Student: The target is a bacterial universal stress protein.

Its sequence is: MFKKILVPVDGSALSHAAGELAADLARQHGAQIIGVYVIDPFPYIGIGEASAVGLQAYLAEAKAAADQALSDLKAVCEARGVPFAGDTIERNVTYEGILETAQAEGCDLIVMGSHGRKGMQALILGSVAQKVLTHAKVPVLVVKPRT

The starting minibinder is: EFIVRLILDEDGKVEKVILDFPDRGVIFQYEANTEEGREAAKAIFKEFAGETYTLEVIVKEDGNIITIIFISSQ

Structure prediction before any mutation:
Amino acid sequence: MFKKILVPVDGSALSHAAGELAADLARQHGAQIIGVYVIDPFPYIGIGEASAVGLQAYLAEAKAAADQALSDLKAVCEARGVPFAGDTIERNVTYEGILETAQAEGCDLIVMGSHGRKGMQALILGSVAQKVLTHAKVPVLVVKPRT
Amino acid sequence: EFIVRLILDEDGKVEKVILDFPDRGVIFQYEANTEEGREAAKAIFKEFAGETYTLEVIVKEDGNIITIIFISSQ
Repeated sequence: MFKKILVPVDGSALSHAAGELAADLARQHGAQIIGVYVIDPFPYIGIGEASAVGLQAYLAEAKAAADQALSDLKAVCEARGVPFAGDTIERNVTYEGILETAQAEGCDLIVMGSHGRKGMQALILGSVAQKVLTHAKVPVLVVKPRT
Repeated sequence: EFIVRLILDEDGKVEKVILDFPDRGVIFQYEANTEEGREAAKAIFKEFAGETYTLEVIVKEDGNIITIIFISSQ
């Protein structure tokens, strides 16, 4: 049975759907939900004039997006009586942040969307989901668009 | 319908299994060689497979992946 379920969020509709599915599973199994939002602290690698002011503005916006996405997941969990803990982490490789969090928190399942904010219409799975599936040491449940 | 994909290692042994439930919009992956993975797979299959009557099984092999398609009656 599941005890701790990791739910990566990024504010997308698919990550929200994944959160709802995960919360339903957590209620059925008596599990808790660990939400994680991964911020890339260097989105402009290779730009020669990385401005400290521009970086501060980017990080502030990213933190606001993280707070909103985690608050939405928290509300989903609270509606179902499911224990929730949220975390924002900084990693420039998103899937590594997801997997490191799963290991650090002792999660026994990852539930995530197939695509993130940039959704690739032609792909069955986004690059983060593909990498998580390739490298995860725990079971992974992926929520796809219904067709 | 649902689909099982067996991911083989270099020795031809099943390393990972993917359960694909197109009508439910979910994919579930687990490591074949762990009891925890197999127990999780039982729970996921119970939740998402539903009651189906299998009319046809199609088996395809492509490299290190064996795909098994279970086609059900309505």

Tutor: Every structure and binding effect we discuss is computed, and none is measured.

Student: The first variant has the replacements K16L and V26L. Binder Lys16 hydrogen-bonds to the backbone of target Leu133 and Thr134, while binder Val26 rests against target Leu141. What happens?

Tutor: It scores below the starting design, which remains the baseline. Leu26 reaches target Leu21 and Val143 as well as Leu141, but Leu16 makes no lasting contact. The lost hydrogen bonds may outweigh the added packing.

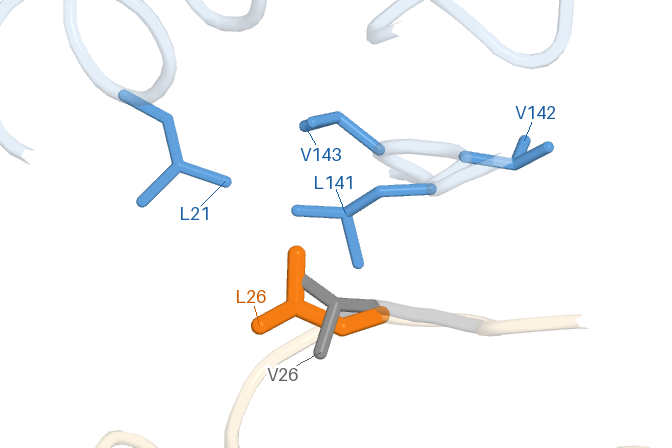
V26L is shown near target Leu21, Leu141 and Val143, with the old side chain gray, the new one orange and target residues blue. These views use one predicted model apiece and draw its polar contacts as dashes; the description keeps to bonds found in a majority of the models.

Student: What about A43I? Ala43, in the binder's first helix, only grazes target His29.

Tutor: Predicted affinity increases, and this becomes the baseline. Ile43 lies against target Met1, Phe2 and His29, and binder Pro22 gains a backbone hydrogen bond with target Thr147. The larger hydrophobic side chain probably fills space that alanine leaves empty.

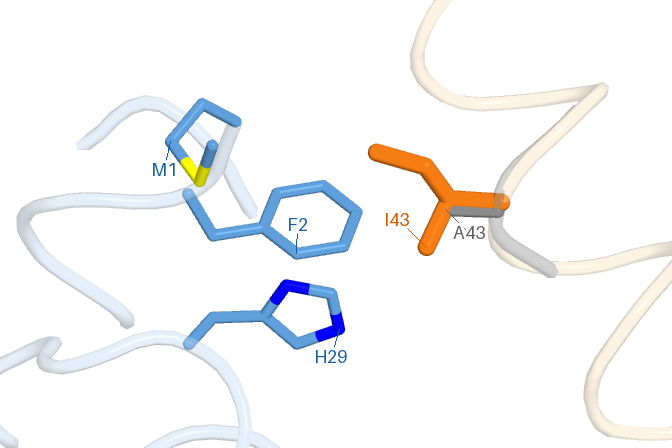
A43I is shown with target Met1, Phe2 and His29.

Student: Next come P22Y and F28Y. Binder Pro22 has that loop bond to Thr147, and Phe28, on binder strand 3, sits against target Pro139, Val140 and Leu141.

Tutor: The variant ranks far lower, so the baseline stays. No reliable binding arrangement is predicted, which leaves no new contacts to inspect and no way to divide the blame.

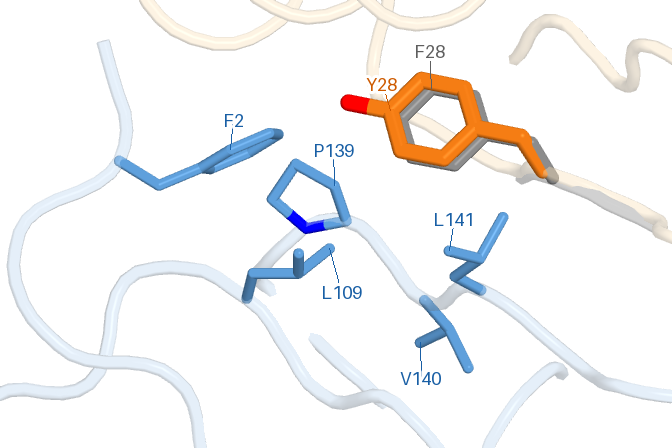
F28Y is shown among target Phe2, Leu109, Pro139, Val140 and Leu141.

Student: And D20L, F21K and F28W? On binder strand 2, Asp20 forms a salt bridge with target Lys144, which Phe21 just brushes. Phe28 covers the target's Pro139 to Leu141 stretch.

Tutor: This is a much poorer predicted binder, with no dependable placement on the target. Leucine cannot keep the salt bridge, and tryptophan may be too large for its site, but neither effect is isolated.

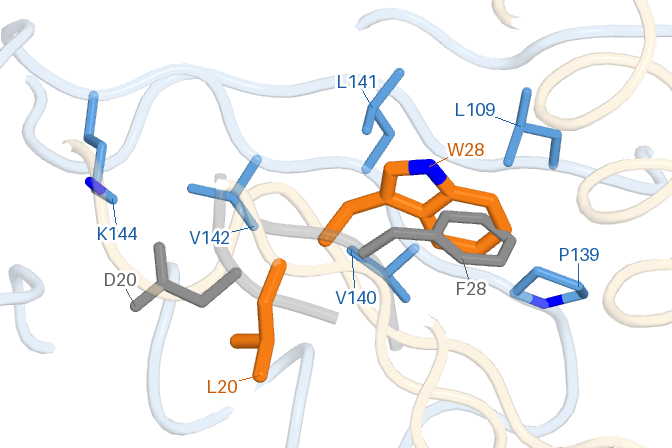
F28W and D20L are laid onto the earlier design's pose, near target Pro139, Leu141 and Lys144.

Student: Suppose F21K comes with V26W and I44L. Binder Phe21 skims target Lys144, Val26 meets target Leu141, and Ile44 contacts target Phe2 and Leu141.

Tutor: It scores far below the baseline, and the geometry of the complex is uncertain. F21K is shared with the previous variant, so a charge there might disturb the binder's fold. Reshaping the hydrophobic surface facing Leu141 could equally be responsible.

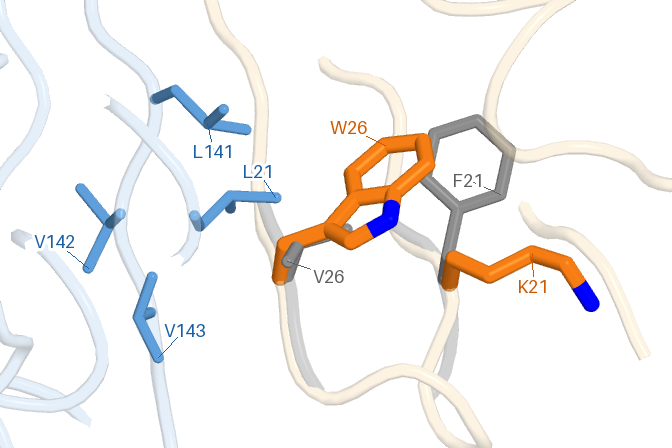
V26W and F21K are shown with target Leu21, Leu141, Val142 and Val143.

Student: What does F28Y do alone? It adds just a hydroxyl to the binder ring lying against target Pro139, Val140 and Leu141.

Tutor: Predicted affinity decreases sharply. Tyr28 keeps Pro139 and Leu141 but loses Val140. This nonpolar site probably has neither room nor a partner for the hydroxyl, which could also account for the result with P22Y and F28Y together.

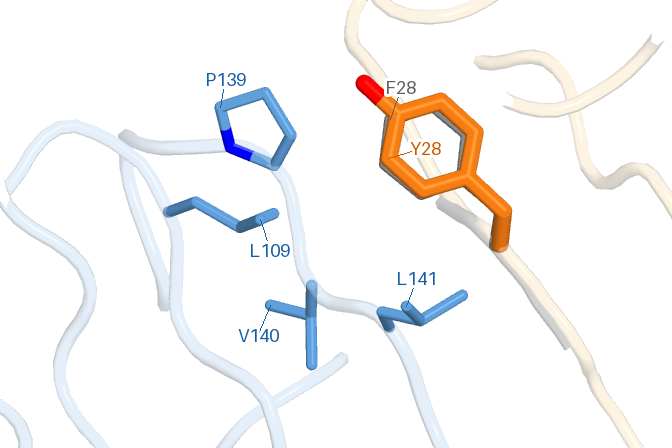
F28Y is shown beside target Leu109, Pro139, Val140 and Leu141.

Student: Now take F21R, I27M and Q29I. Binder Phe21 grazes target Lys144. Ile27 leans on that lysine and pairs backbones with target Val142. Gln29 pairs with target Val140, and both touches target Leu133 and hydrogen-bonds to its backbone.

Tutor: Together they are predicted to destabilize the complex greatly. The backbone pairing survives, as does the packing at 27 and 29, but Ile29 cannot hydrogen-bond to Leu133. Arg21 has no stable contact, and binder Val26 leaves target Leu141. Any of these losses may contribute.

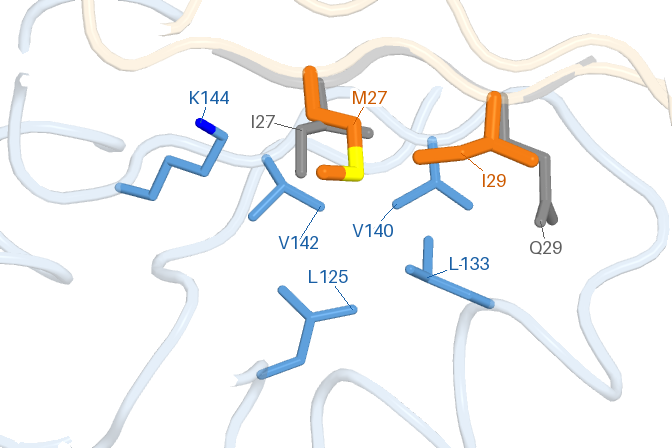
I27M and Q29I are shown with target Leu133, Val140, Val142 and Lys144.

Student: How about R24Q? Arg24 is in a binder loop and only lightly touches target Arg146.

Tutor: It ranks about level with the baseline and is not carried forward. Gln24 meets Arg146 just as lightly, and binder Pro22 loses its bond to target Thr147. Removing this positive charge seems to matter little by itself.

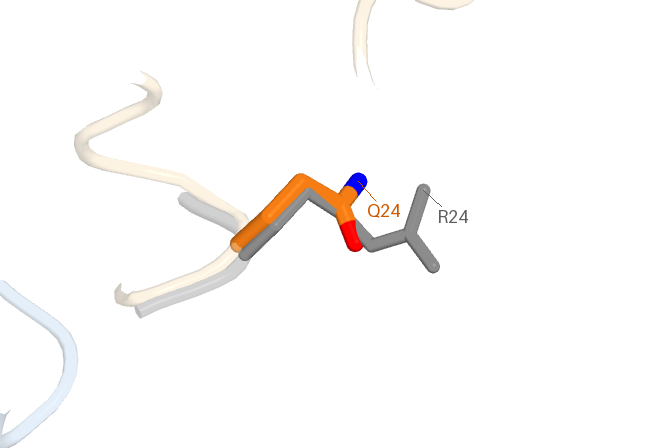
R24Q is shown, with no target residue close enough to draw.

Student: Then G25Y with E47H? Binder Gly25 makes a backbone hydrogen bond with target Lys144, and Glu47, on the helix, brushes target Gln28.

Tutor: That variant scores far below the baseline. It has no trustworthy modelled position on the target, so contacts cannot explain the drop or tell us which replacement causes it.

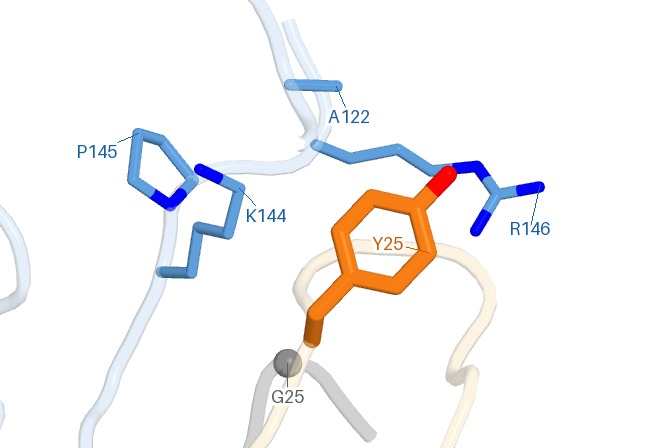
G25Y is shown near target Ala122, Lys144, Pro145 and Arg146.

Student: What of G25W and Q29I? Again, binder Gly25 bonds to the backbone of target Lys144, and Gln29 to those of target Leu133 and Val140.

Tutor: Predicted affinity is essentially unchanged, and the baseline stays. Trp25 keeps the backbone bond and lies along target Lys144 and Arg146, so a large ring can fit here. Ile29 loses the hydrogen bond to Leu133, and binder Pro22 its bond to target Thr147. Gains and losses may cancel.

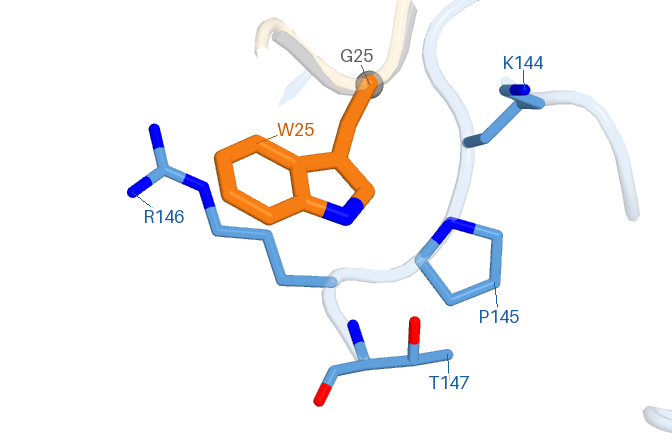
G25W is shown with target Lys144, Pro145, Arg146 and Thr147.

Student: Consider V26M, I27E and I43S. Binder Val26 contacts target Leu141, Ile27 meets target Val142 and Lys144, and Ile43 covers target Met1, Phe2 and His29.

Tutor: It is a far poorer predicted binder, and no convincing complex emerges. Both isoleucines give way to polar residues, which plausibly strips hydrophobic packing from the strand and helix at once. Methionine's share is unknown.

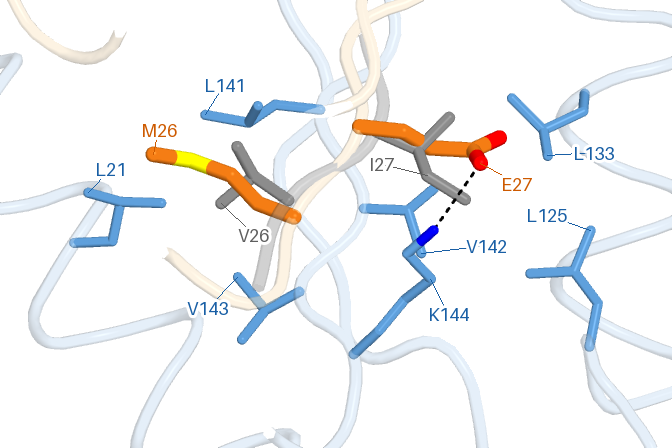
I27E and V26M are shown near target Leu133, Leu141, Val142 and Lys144.

Student: And R24E, I27L and I43A? Binder Arg24 skims target Arg146, Ile27 pairs with target Val142 and rests on Lys144, and Ile43 has its patch around target Phe2.

Tutor: This ranks lower than the baseline. Glu24 still only skims Arg146, while Leu27 keeps the backbone bond and contacts target Leu133, Val142 and Lys144. Ala43 retains just a faint touch on target His29, and binder Val26 loses target Leu141. Undoing the helpful A43I is a likely cause.

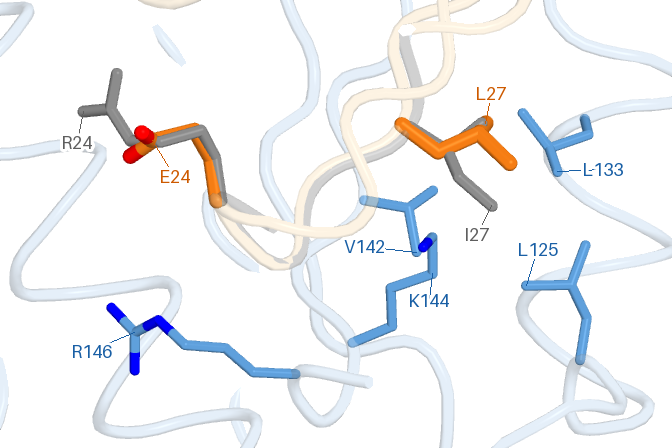
I27L and R24E are shown with target Leu133, Val142, Lys144 and Arg146.

Student: What if I27L comes with G25D? Binder Gly25 and Ile27 pair with the backbones of target Lys144 and Val142, and Ile27 also touches that lysine.

Tutor: The pair is predicted to stabilize the complex and becomes the baseline. Both backbone bonds persist. Asp25 lies against target Arg146, and Leu27 now leans on Val142. Binder Val26 gains target Val143, although Pro22 loses target Thr147. A negative charge near the arginine may help, or leucine may fit better; this variant cannot separate them.

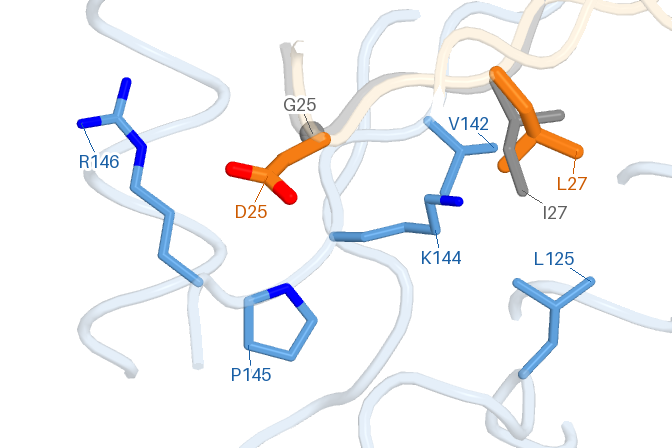
I27L and G25D are shown beside target Val142, Lys144 and Arg146.

Student: Next is K16I alone. Binder Lys16 still hydrogen-bonds to the backbone of target Leu133 and Thr134.

Tutor: It scores far below the baseline. Ile16 finds no persistent partner. Lysine's long side chain probably delivers its amino group to exposed carbonyls at the end of a target helix, which neither isoleucine nor the earlier leucine can do.

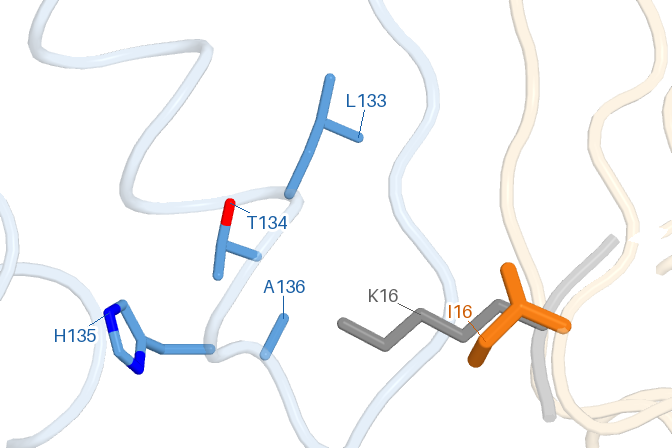
K16I is shown with target Leu133, Thr134, His135 and Ala136.

Student: How do R24Q, D25G and E47I fare? Binder Arg24 now has no regular contact, Asp25 bonds to target Lys144 and touches Arg146, and Glu47 grazes target Gln28.

Tutor: They give a better predicted binder, our new baseline. Gln24 brushes Arg146, Gly25 keeps the backbone bond, and Ile47 just reaches target Leu25. Binder Pro22 regains target Thr147, Leu27 gains target Leu133, and Ile43 settles against target Met1. Contacts lapse between binder Val26, Ala40 and Ile44 and target Val143, Pro139 and Phe2, respectively. Isoleucine may suit the nonpolar Leu25, but these scattered shifts offer no clear explanation.

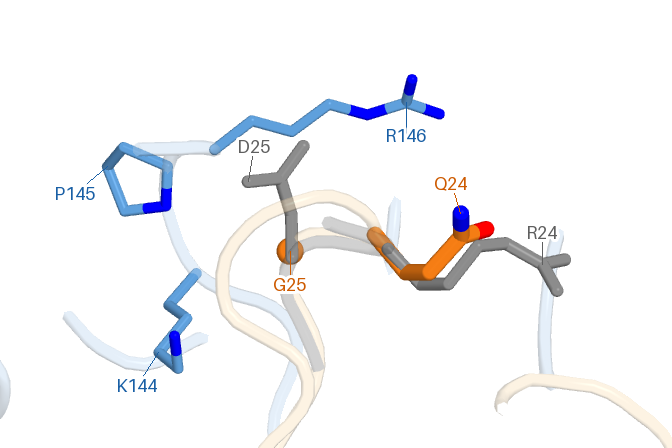
D25G and R24Q are shown near target Lys144, Pro145 and Arg146.

Student: What about G50I, E56I and E61Q? Gly50 is in a binder loop, the glutamates are on strand 4, and none keeps contact with the target.

Tutor: Predicted affinity decreases. The new residues do not engage the target either, so contacts do not explain it. An effect on the binder's own fold or charge is possible.

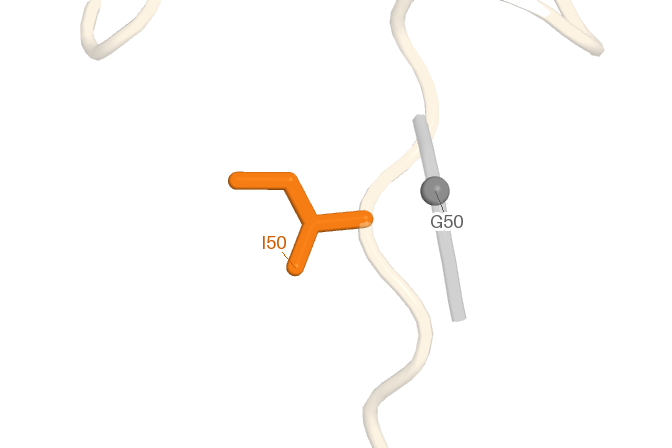
G50I is shown, with no target residue near enough to appear.

Student: Take D20W, Q29Y and E36W. Binder Asp20 has its salt bridge to target Lys144, Gln29 bonds to target Leu133 and Val140, and Glu36, on the helix, grazes target Met1.

Tutor: The variant ranks lower. Trp36 spreads over target Met1, Phe2, Asp108 and Pro139 and bonds to the Asp108 backbone, while binder Ala40 and Phe48 add packing. Trp20 still touches Lys144, without the salt bridge, and Tyr29 touches Leu133 and Val140, without the Leu133 hydrogen bond. Binder Lys16 and Leu27 also lose Leu133, and Pro22 loses target Thr147. Extra aromatic surface apparently does not repay these losses.

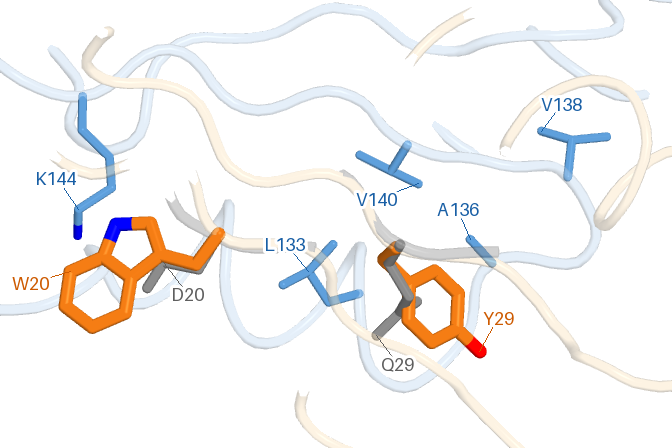
Q29Y and D20W are shown with target Leu133, Val140 and Lys144.

Student: And Q29I by itself? Binder Gln29 touches target Leu133, hydrogen-bonds to its backbone and pairs with target Val140.

Tutor: It is predicted to destabilize the complex. Ile29 contacts both residues and keeps the pairing, but the hydrogen bond to Leu133 disappears, as does binder Leu27's contact there. This suggests that the glutamine amide matters, and that Trp25 may have offset its absence earlier.

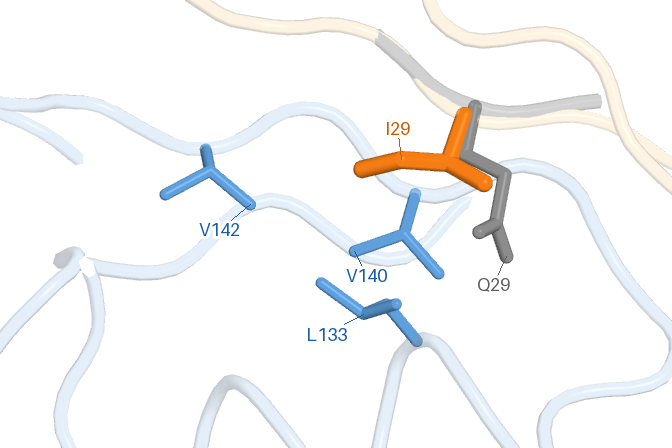
Q29I is shown beside target Leu133, Val140 and Val142.

Student: What does Q24Y do? Binder Gln24 makes only glancing contact with target Arg146.

Tutor: It scores below the baseline. Tyr24 engages Arg146 no more closely, and binder Pro22 loses its bond to target Thr147. That bond also vanishes in variants that hold level or improve, so the contacts leave this result unexplained.

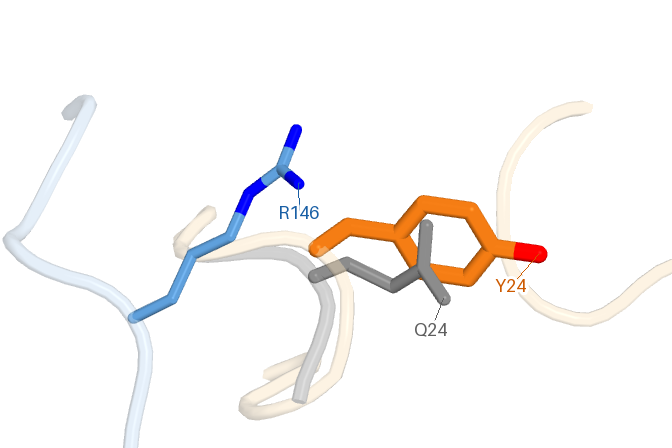
Q24Y is shown with target Arg146.

Student: Which design is best overall?

Tutor: The current baseline, which carries R24Q, I27L, A43I and E47I, with position 25 back to glycine. It ranks far higher than the start, and its interface is predicted with confidence.

Its sequence is: EFIVRLILDEDGKVEKVILDFPDQGVLFQYEANTEEGREAAKIIFKIFAGETYTLEVIVKEDGNIITIIFISSQ

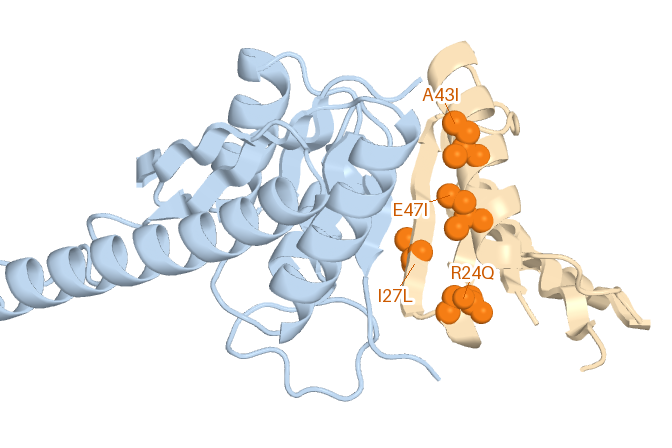
The whole final complex is shown with the target pale blue, the binder pale orange and side chains that differ from the start as orange spheres.

Student: So what does this target want from a binder?

Tutor: The predictions favor a strand that pairs with the target's backbone, joining binder positions 25, 27 and 29 to target Lys144, Val142 and Val140. Along it, they favor an aliphatic residue such as leucine at 27, phenylalanine at 28 against target Pro139 to Leu141, and glutamine at 29 to bond with target Leu133. Position 25 can take glycine, aspartate or tryptophan, depending on the accompanying replacements.

Beside that strand, they favor binder Lys16 for the backbone of target Leu133 and Thr134, and probably Asp20 for target Lys144, though Asp20 is never replaced alone. The binder helix supplies a hydrophobic face, with Ala40 on target Phe2, Ile44 on target Leu141 and Phe48 on target Leu21. Its Ile43, against target Met1, Phe2 and His29, is the only gain traced to a single replacement.

The predictions argue against aliphatic residues at binder position 16, tyrosine at 24 or 28, isoleucine at 29 and a small side chain at 43. They favor adding hydrophobic packing where the existing polar anchors stay intact.